# Side-chain swaps in a minibinder for a VOC domain-containing protein

The target is a VOC domain-containing protein from a Gammaproteobacteria bacterium.

Target sequence: MTFKKLTPNLMVEDVAQSVVFYRDLLGFELLMAMRDERPVEELPVAGDKPLDWAMMQRDQVAFMFQQRNSLVEEIPVLDGCTIGASLTLYIALEGVDALYESLQGRADIIKPPQTSFYGRRELYLRDCNGYILALTEEVESE

Starting binder sequence: REQLKLLKFLVVAIVQDDEESLEIFVEVFKSKGYDKEDLKIVLRNQLKKIKDPEMQEFIRFQLKNL

A model of the two together, with the target as the first chain:
């Protein structure tokens, strides 16, 4: 038995808003989107009609975003869940400080970059949906 | 609904370089009688983004047999 990759599917109220946030602030690329149970032929931008679902990727990291009602219809046990609660998403990357500088005045910074006692540069931000992202980078001593 | 779920897993299989699952999901999509144009849209969009020549060739094969 071999696990291969993890791709979180995040419940959101507004998929197009999530696409804009992750594309413009975090540099993710939109791979696919769906509207009314059909793939969108031309990939959406902010201000388009509501989307049911989207998948985005940057390098080795991928996320899916699914509109609340669409996801609840697919998985009814999720009805009544609070968006953004109960987890943090821990993302390893290179260039945490540069990312932080680019986000000034554009994102909800929970904690600016700080170096932990175990040697990681850590930035915490809240995305447009309320999900907490822990963006981290291993740093060299000396 | 089922179409949305199936197309979602199809894209996940592509991202994971899982040709076996991709082939299975394509066959299931066809057996359900969903609109082949939706599947073509997804496969063509993925073909534009994928860098792996082996996966590109596999997707082209799937498109040809639709």
């Amino acid at each position: 038995m071999t696990f291969k990759k993890l791709t979180p599917n995040l419940m959101v109220e507004d998929v197009a808003q999530s696409v804009v946030f992750y594309r413009d602030l975090l540099g993710f690329e939109l791979l696919m989107a769906m509207r009314d149970e059909r793939p969108v032929e031309e990939l959406p931008v902010a201000g388009d009609k509501p989307l049911d679902w989207a998948m985005m990727q940057r390098d080795q990291v991928a996320f899916m975003f699914q509109q609340r009602n669409s996801l609840v219809e697919e998985i009814p046990v999720l009805d009544g869940c609070t968006i953004g609660a109960s987890l943090t998403l821990y993302i390893a990357l290179e260039g945490v400080d540069a990312l932080y500088e680019s986000l000034q005045g554009r994102a909800d910074i929970i904690k600016p970059p700080q170096t932990s006692f175990y040697g990681r540069r850590e930035l915490y931000l809240r995305d447009c949906n309320g999900y907490i992202l822990a963006l981290t980078e291993e740093v060299e001593s000396e | 609904r089922e179409q949305l779920k199936l197309l979602k897993f199809l894209v996940v299989a592509i991202v994971q370089d899982d040709e076996e699952s991709l082939e299975i999901f394509v066959e299931v999509f066809k057996s359900k009688g969903y609109d082949k144009e939706d599947l073509k849209i997804v496969l063509r969009n993925q073909l534009k983004k994928i860098k792996d020549p082996e996966m590109q060739e596999f997707i082209r094969f799937q498109l040809k047999n639709l």

All structures and effects on binding here are computed predictions, not measurements.

## Q46->V and K49->I

Are Q46->V and K49->I likely to strengthen binding? No, they are probably neutral. Both put branched hydrophobic side chains on binder helix 3, but neither the start nor the mutant docks reliably enough to compare contacts. The starting design remains the parent sequence, on which the next mutant is built.

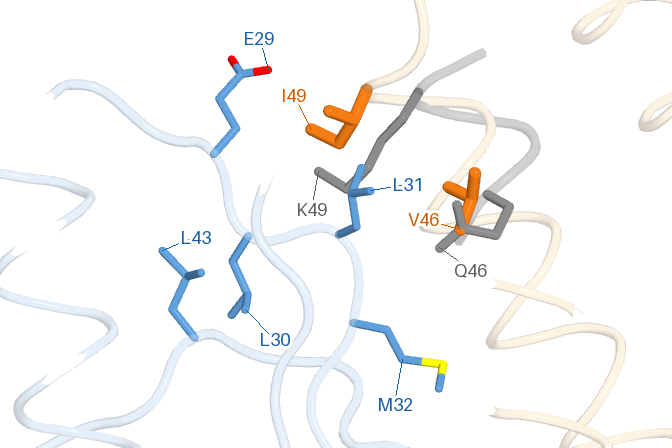
Binder swaps K49->I and Q46->V near target E29, L30, L31, M32 and L43, with old side chains gray, new ones orange and target residues blue. Only one of the repeated predictions is pictured each time, with dashes for its possible hydrogen bonds; the description keeps to bonds found in a majority of the models.

## Q3->A, K49->L and L66->I

Can Q3->A, K49->L and L66->I be made without losing binding? Yes, predicted binding holds steady. The swaps fall in helix 1, helix 3 and the binder's tail, and its placement is still uncertain. None is kept.

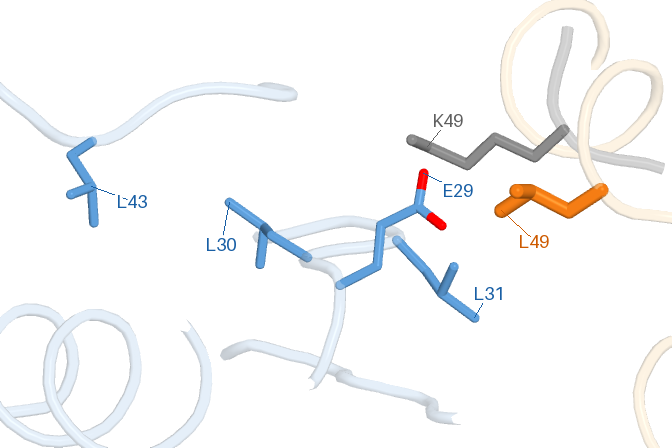
Binder K49->L near target E29, L30, L31 and L43.

## D35->P and N45->D

Are D35->P and N45->D favourable for binding? They are predicted to be neutral. The new loop proline finds no lasting contact, and D45 on helix 3 only grazes target L31 and M32, hydrophobic residues with little to offer a carboxylate. The parent sequence stays.

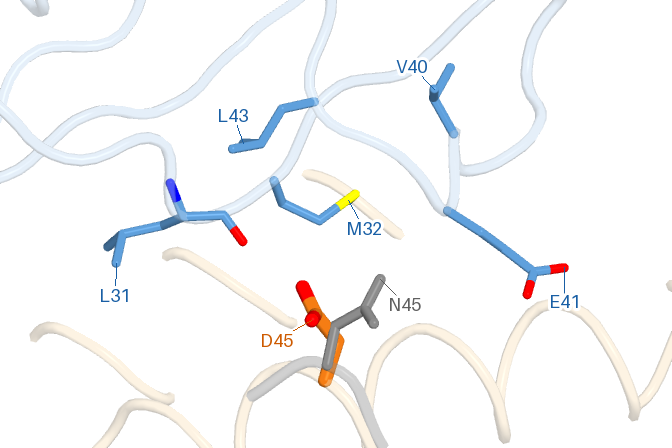
Binder N45->D near target L31, M32, V40, E41 and L43.

## L4->H, V12->A and I41->L

Does the mutant with L4->H, V12->A and I41->L hold the target more tightly? Seemingly not; its predicted grip stays similar. These swaps in helices 1 and 3 leave the binder without a dependable docking position, and they are set aside.

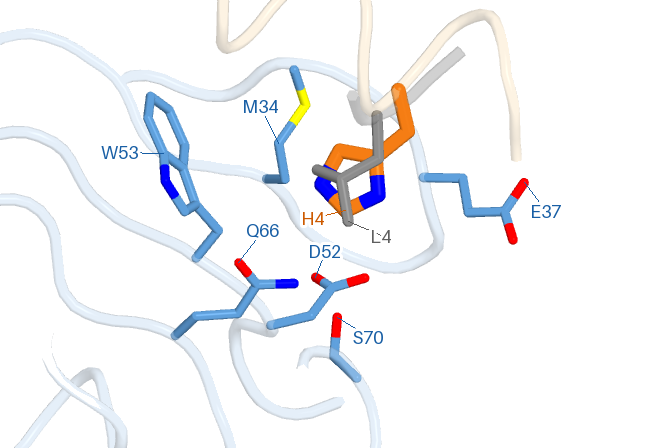
Binder L4->H near target M34, E37, D52, W53, Q66 and S70.

## R1->S and L4->F

Do R1->S and L4->F amount to a gain, a loss or neither? A predicted gain. The previously unsettled binder now has defined contacts. At its N-terminus, S1 hydrogen-bonds to target E37 through both backbone and side chain. F4 on helix 1 rests against target M34, E37, D52, W53 and Q66.

A broad aromatic ring plausibly anchors the helix beside the methionine and tryptophan, though the two swaps share the credit. This mutant becomes the parent sequence.

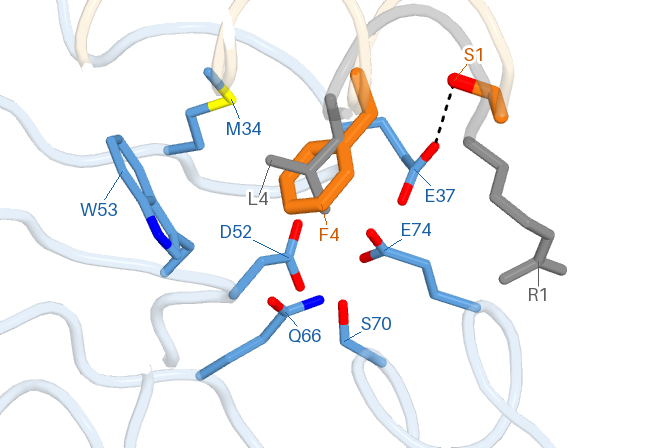
Binder L4->F and R1->S near target M34, E37, D52, W53, Q66, S70 and E74.

## K8->E and D17->N

Are K8->E and D17->N likely to strengthen binding? No, they probably weaken it. K8 on helix 1 lies against target W53 and M64, hydrogen-bonds to Q66 and forms a salt bridge with E74. Glutamate keeps only the W53 contact and brings a like charge close to E74.

In the following loop, N17 gives up the salt bridge to target K5, and binder Q16 also loses its hydrogen bond to target T7. A new bridge from binder K5 to target E74 apparently cannot compensate. Neither swap is kept.

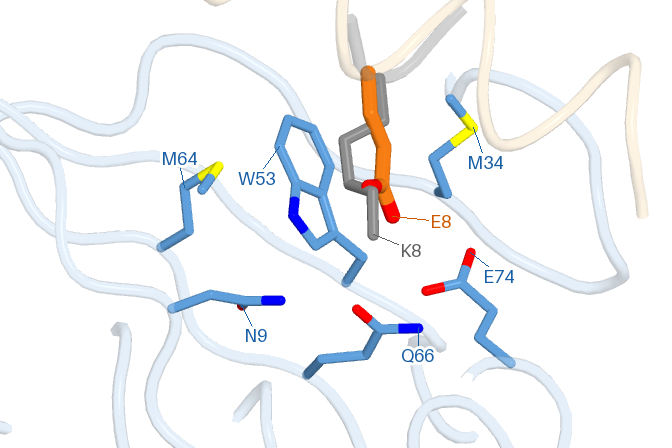
Binder K8->E near target N9, M34, W53, M64, Q66 and E74.

## F29->Y, N45->R and K49->L

Can F29->Y, N45->R and K49->L go in without costing binding? Yes, binding is predicted to improve. On helix 3, R45 keeps asparagine's contact with target M32 but hydrogen-bonds to the backbone of target L30 instead of V40. L49 still packs against target E29 and L31, without lysine's salt bridge to E29. Position 29 on binder helix 2 has no lasting contact either way.

Arginine's reach and leucine's hydrophobic surface may suit this stretch, but neither is tested alone. All three swaps enter the parent sequence.

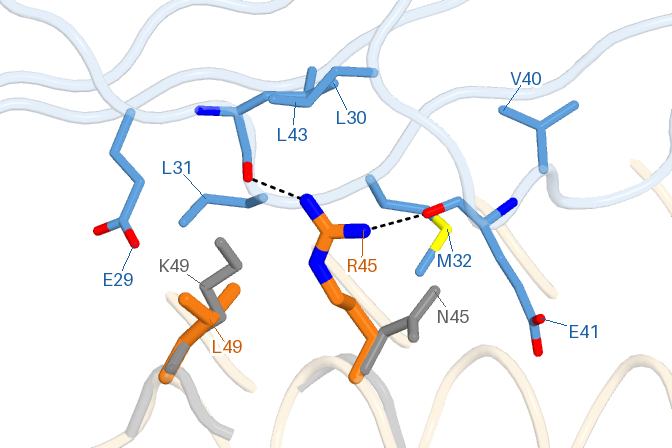
Binder N45->R and K49->L near target E29, L30, L31, M32, V40, E41 and L43.

## V15->I and Q16->L

Would V15->I and Q16->L be a favourable change? No, the prediction is unfavourable. On helix 1, I15 adds target L31 to valine's contact with M55. L16 still touches target K5 but cannot make glutamine's hydrogen bond to T7. That loss may outweigh the extra packing, and the parent sequence stands.

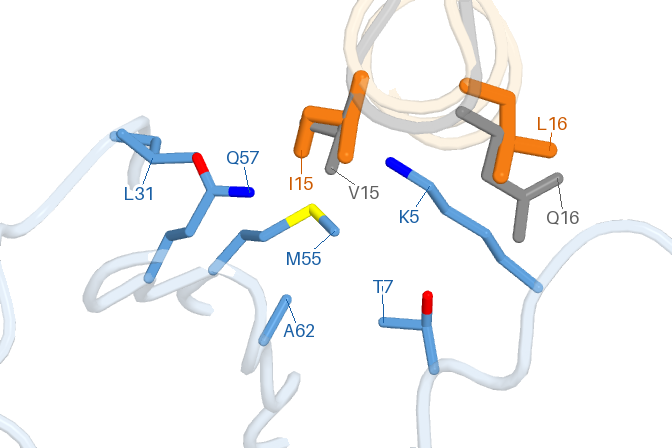
Binder V15->I and Q16->L near target K5, T7, L31, M55, Q57 and A62.

## F4->M, D38->E and R45->K

Does the mutant with F4->M, D38->E and R45->K grip more tightly? Seemingly not; its predicted grip loosens greatly. M4 reaches target M34 and E37 but misses D52, W53 and Q66. On helix 3, D38 has a salt bridge to target R38 and packs against P39, whereas the longer E38 merely brushes R38. K45 loses arginine's contacts with target L30 and M32, only skimming L31, V40 and E41.

Binder V11, D35 and I41 lose contacts too. Swaps that preserve charge or hydrophobicity can evidently still spoil the fit. None is carried forward.

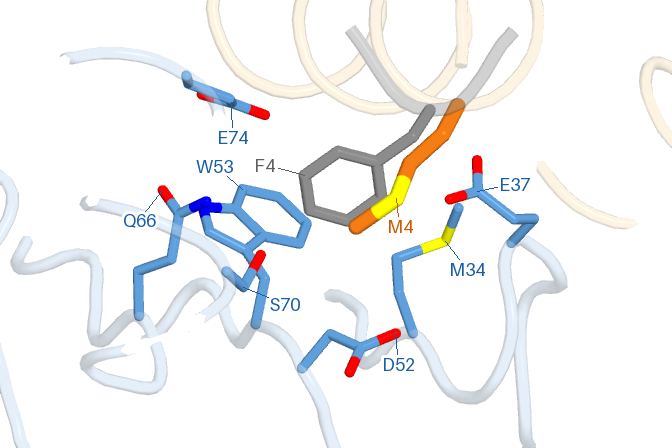
Binder F4->M near target M34, E37, D52, W53, Q66, S70 and E74.

## Y34->G, Q46->L and L66->I

Are Y34->G, Q46->L and L66->I a gain, a loss or neutral? They are a computed gain. None of the new residues touches the target consistently, and L46 on helix 3 forfeits glutamine's hydrogen bond to the target L31 backbone.

Elsewhere, binder D17 gains a salt bridge to target K5 and binder R45 meets target L43, while R45's bond to target L30 and some packing by binder L7 and L49 disappear. These mixed changes do not explain the gain. The mutant is the new parent sequence.

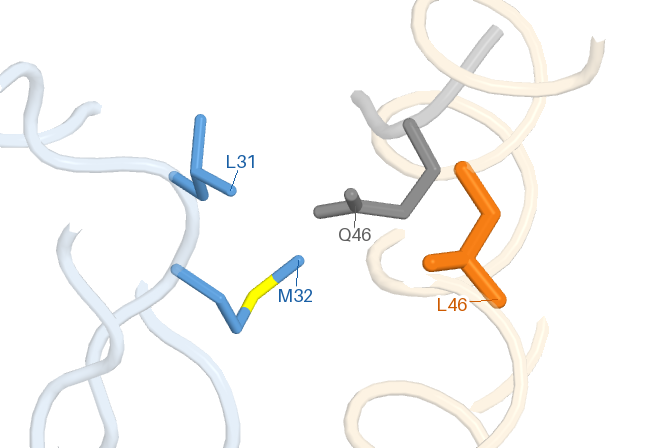
Binder Q46->L near target L31 and M32.

## Q16->W and L49->R

Are Q16->W and L49->R likely to strengthen binding? No, they are probably neutral. W16, whose ring carries a hydrogen-bond donor, keeps glutamine's bond to target T7 and packs against K5 and T7. R49 retains leucine's contact with target L31 and adds a salt bridge to E29. Binder L7 regains target M34, but binder D17 loses its bridge to target K5. The changes may cancel out, and the parent sequence stays.

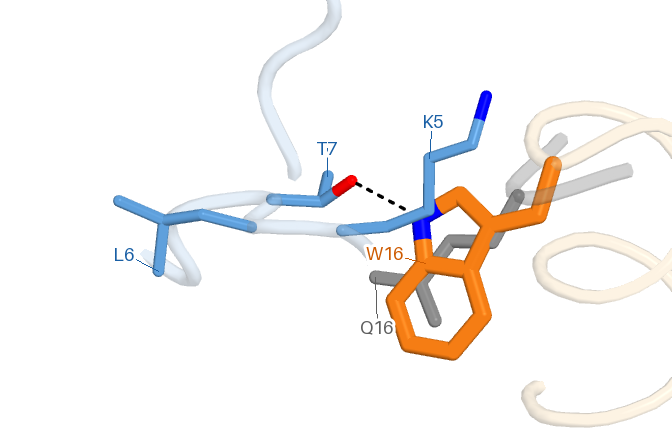
Binder Q16->W near target K5, L6 and T7.

## S1->A, K8->H and V42->Y

Can S1->A, K8->H and V42->Y be made without worrying about binding? No, predicted binding drops sharply. A1 loses serine's hydrogen bonds to target E37. H8, shorter than lysine and mostly uncharged, keeps none of its contacts with target W53, Q66 and E74.

On helix 3, the bulky Y42 touches target M32 as well as valine's partner P39. The binder shifts, gaining contacts through R45 and L46 while its F4 leaves target E37 and D52. The weakened hold of helix 1 is a plausible cause of the drop. The swaps are discarded.

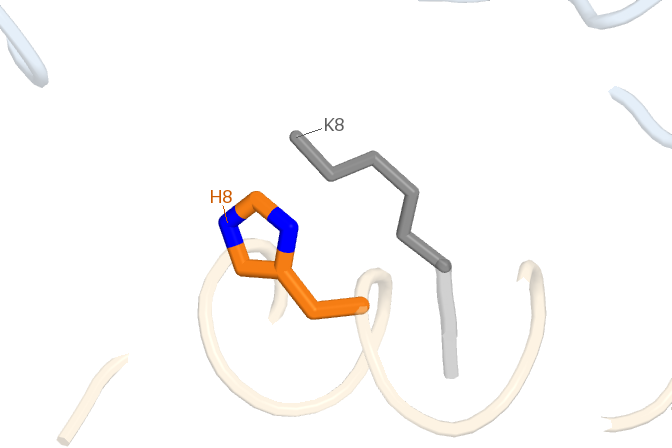
Binder K8->H, with the old binder laid onto the new pose and no target residue close enough to draw.

## Q16->E, D38->I and V42->A

Are Q16->E, D38->I and V42->A favourable for binding? No, they are predicted to be highly unfavourable. The binder no longer docks reliably. In the parent sequence, Q16 hydrogen-bonds to target T7, D38 pairs with target R38, and both D38 and V42 pack against target P39. Removing the charge at 38 and shrinking 42 could unseat helix 3, though E16 may also contribute. None is kept.

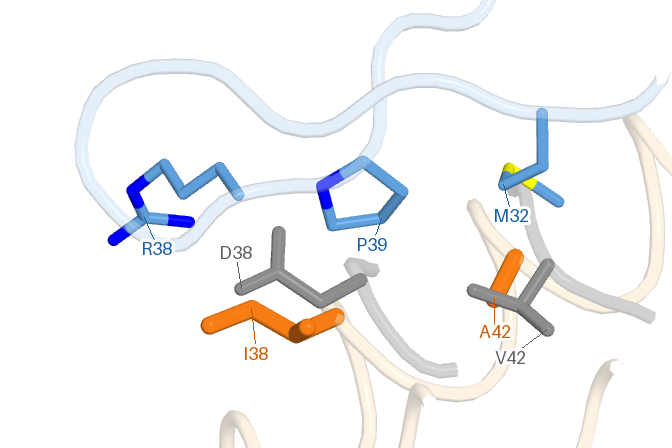
Binder D38->I and V42->A near target M32, R38 and P39.

## F4->D, L7->Y and R44->D

Does the mutant with F4->D, L7->Y and R44->D hold on more tightly? Seemingly not; its modelled grip is far looser. D4 replaces the ring's packing with a negative charge beside target E37, and binder S1 loses its hydrogen bonds to that glutamate. Y7 on helix 1 adds target M34 to leucine's contact with P39, while D44 on helix 3 loses arginine's faint touch on target E41. Lost packing and repulsion at position 4 look the likeliest causes. The parent sequence is unchanged.

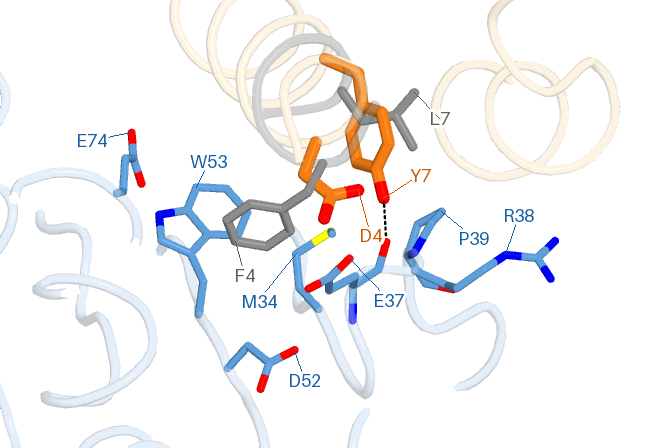
Binder F4->D and L7->Y near target M34, E37, R38, P39, D52, W53 and E74.

## F4->L and L49->Y

Do F4->L and L49->Y count as a gain, a loss or neither? A predicted loss. Y49 touches target L31 just as leucine does. L4, like methionine earlier, reaches target M34 and E37 but not D52 or W53, suggesting that this site needs the ring's breadth as well as hydrophobicity. Both swaps are dropped.

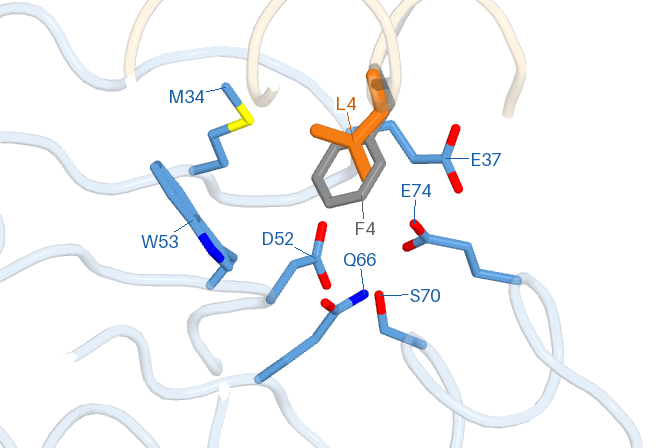
Binder F4->L near target M34, E37, D52, W53, Q66, S70 and E74.

## L10->I and S21->A

Are L10->I and S21->A likely to strengthen binding? Yes, likely. Neither position, on helices 1 and 2 respectively, has a lasting target contact before or after. Elsewhere, binder L7 picks up target M34, binder L46 meets target L31, and binder R45 moves its hydrogen bond from the backbone of target E41 to that of L30.

The effect appears indirect, perhaps through how the binder's helices sit together. This mutant becomes the parent sequence.

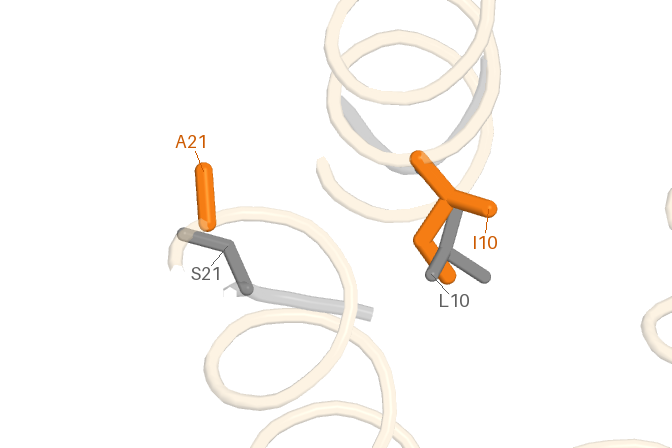
Binder L10->I and S21->A, with no target residue close enough to draw.

## S1->D, D38->W and L49->F

Can S1->D, D38->W and L49->F go in without sacrificing binding? No, binding likely drops. D1 trades serine's hydrogen bonds to target E37 for a repulsive charge. W38 still packs against target R38 and P39 but cannot form a salt bridge, and binder D35 loses its own bridge to R38. F49 adds target E29 to the L31 contact, apparently too little to offset the lost polar interactions. The parent sequence stays.

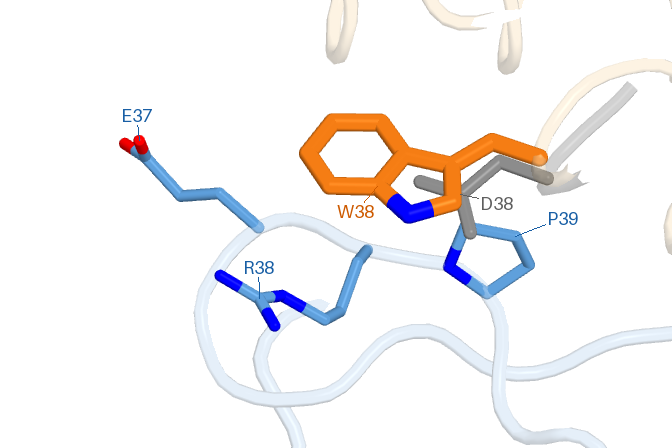
Binder D38->W near target E37, R38 and P39.

## S1->L and V11->M

Would S1->L and V11->M favour binding? No, they are computed to be unfavourable. L1 keeps the backbone hydrogen bond to target E37 and touches E74, but lacks serine's side-chain bond. M11 on helix 1 adds target L31 to valine's contacts with M32, W53 and M55, while binder V42 loses target M32. The missing hydroxyl or crowding by methionine could be responsible. Neither swap is kept.

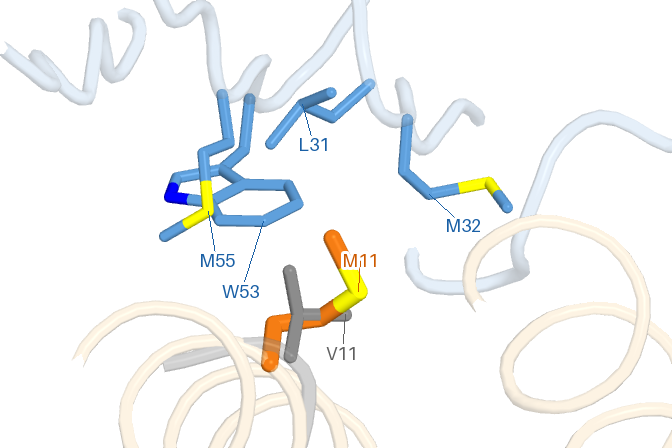
Binder V11->M near target L31, M32, W53 and M55.

## D17->N and R45->K

Does the mutant with D17->N and R45->K bind more tightly? Seemingly not; its predicted grip stays similar. Binder position 17 only grazes target K5 in either form. K45 keeps target M32 but loses L43 and the hydrogen bond to the L30 backbone, which therefore seem dispensable here. This hints that the earlier losses involving these swaps owe more to their companions, although the parent sequence has changed since. The mutant is not adopted.

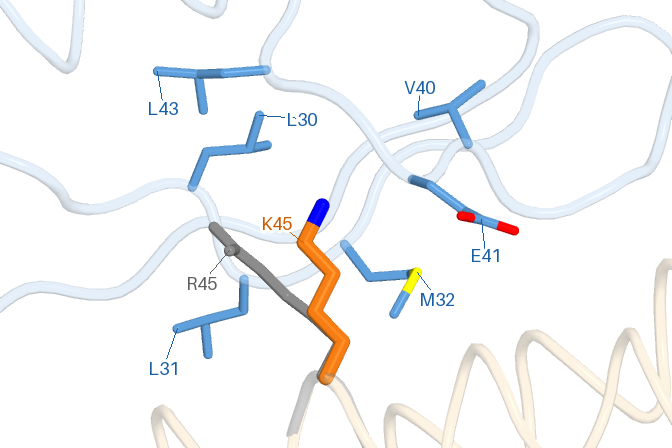
Binder R45->K near target L30, L31, M32, V40, E41 and L43.

## The overall best design

The best design is the mutant made with L10->I and S21->A. It also carries R1->S, L4->F, F29->Y, Y34->G, N45->R, Q46->L, K49->L and L66->I. It is predicted to bind far better than the start, with a confidently modelled interface.

Final binder sequence: SEQFKLLKFIVVAIVQDDEEALEIFVEVYKSKGGDKEDLKIVLRRLLKLIKDPEMQEFIRFQLKNI

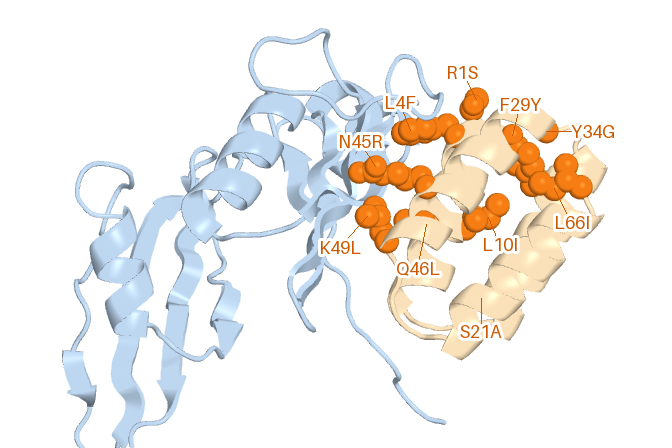
The whole final complex, with the target pale blue, the binder pale orange and side chains that differ from the start shown as orange spheres.

## What this target wants from a binder

Because every mutant combines swaps, single-position preferences are inferences. Along binder helix 1, the predictions favour phenylalanine at 4 against target M34 and W53, and compact hydrophobic residues at 11, 12 and 15 over target M32, W53, M55 and M64. Around that core they favour serine at 1 for target E37, lysine at 8 for target Q66 and E74, and a hydrogen-bond donor at 16 for target T7.

In and just before helix 3, they favour aspartates at 35 and 38 beside target R38, with I41 and V42 against target P39. A long basic side chain suits position 45 over target M32, and leucines at 46 and 49 cover target L31, though 49 appears more tolerant.

The predictions argue against acidic residues at binder positions 1, 4 and 8, which face target glutamates, and against giving up the ring at 4 or the aspartate at 38. Larger side chains that add packing do not reliably help, especially when a hydrogen bond or salt bridge is lost along the way.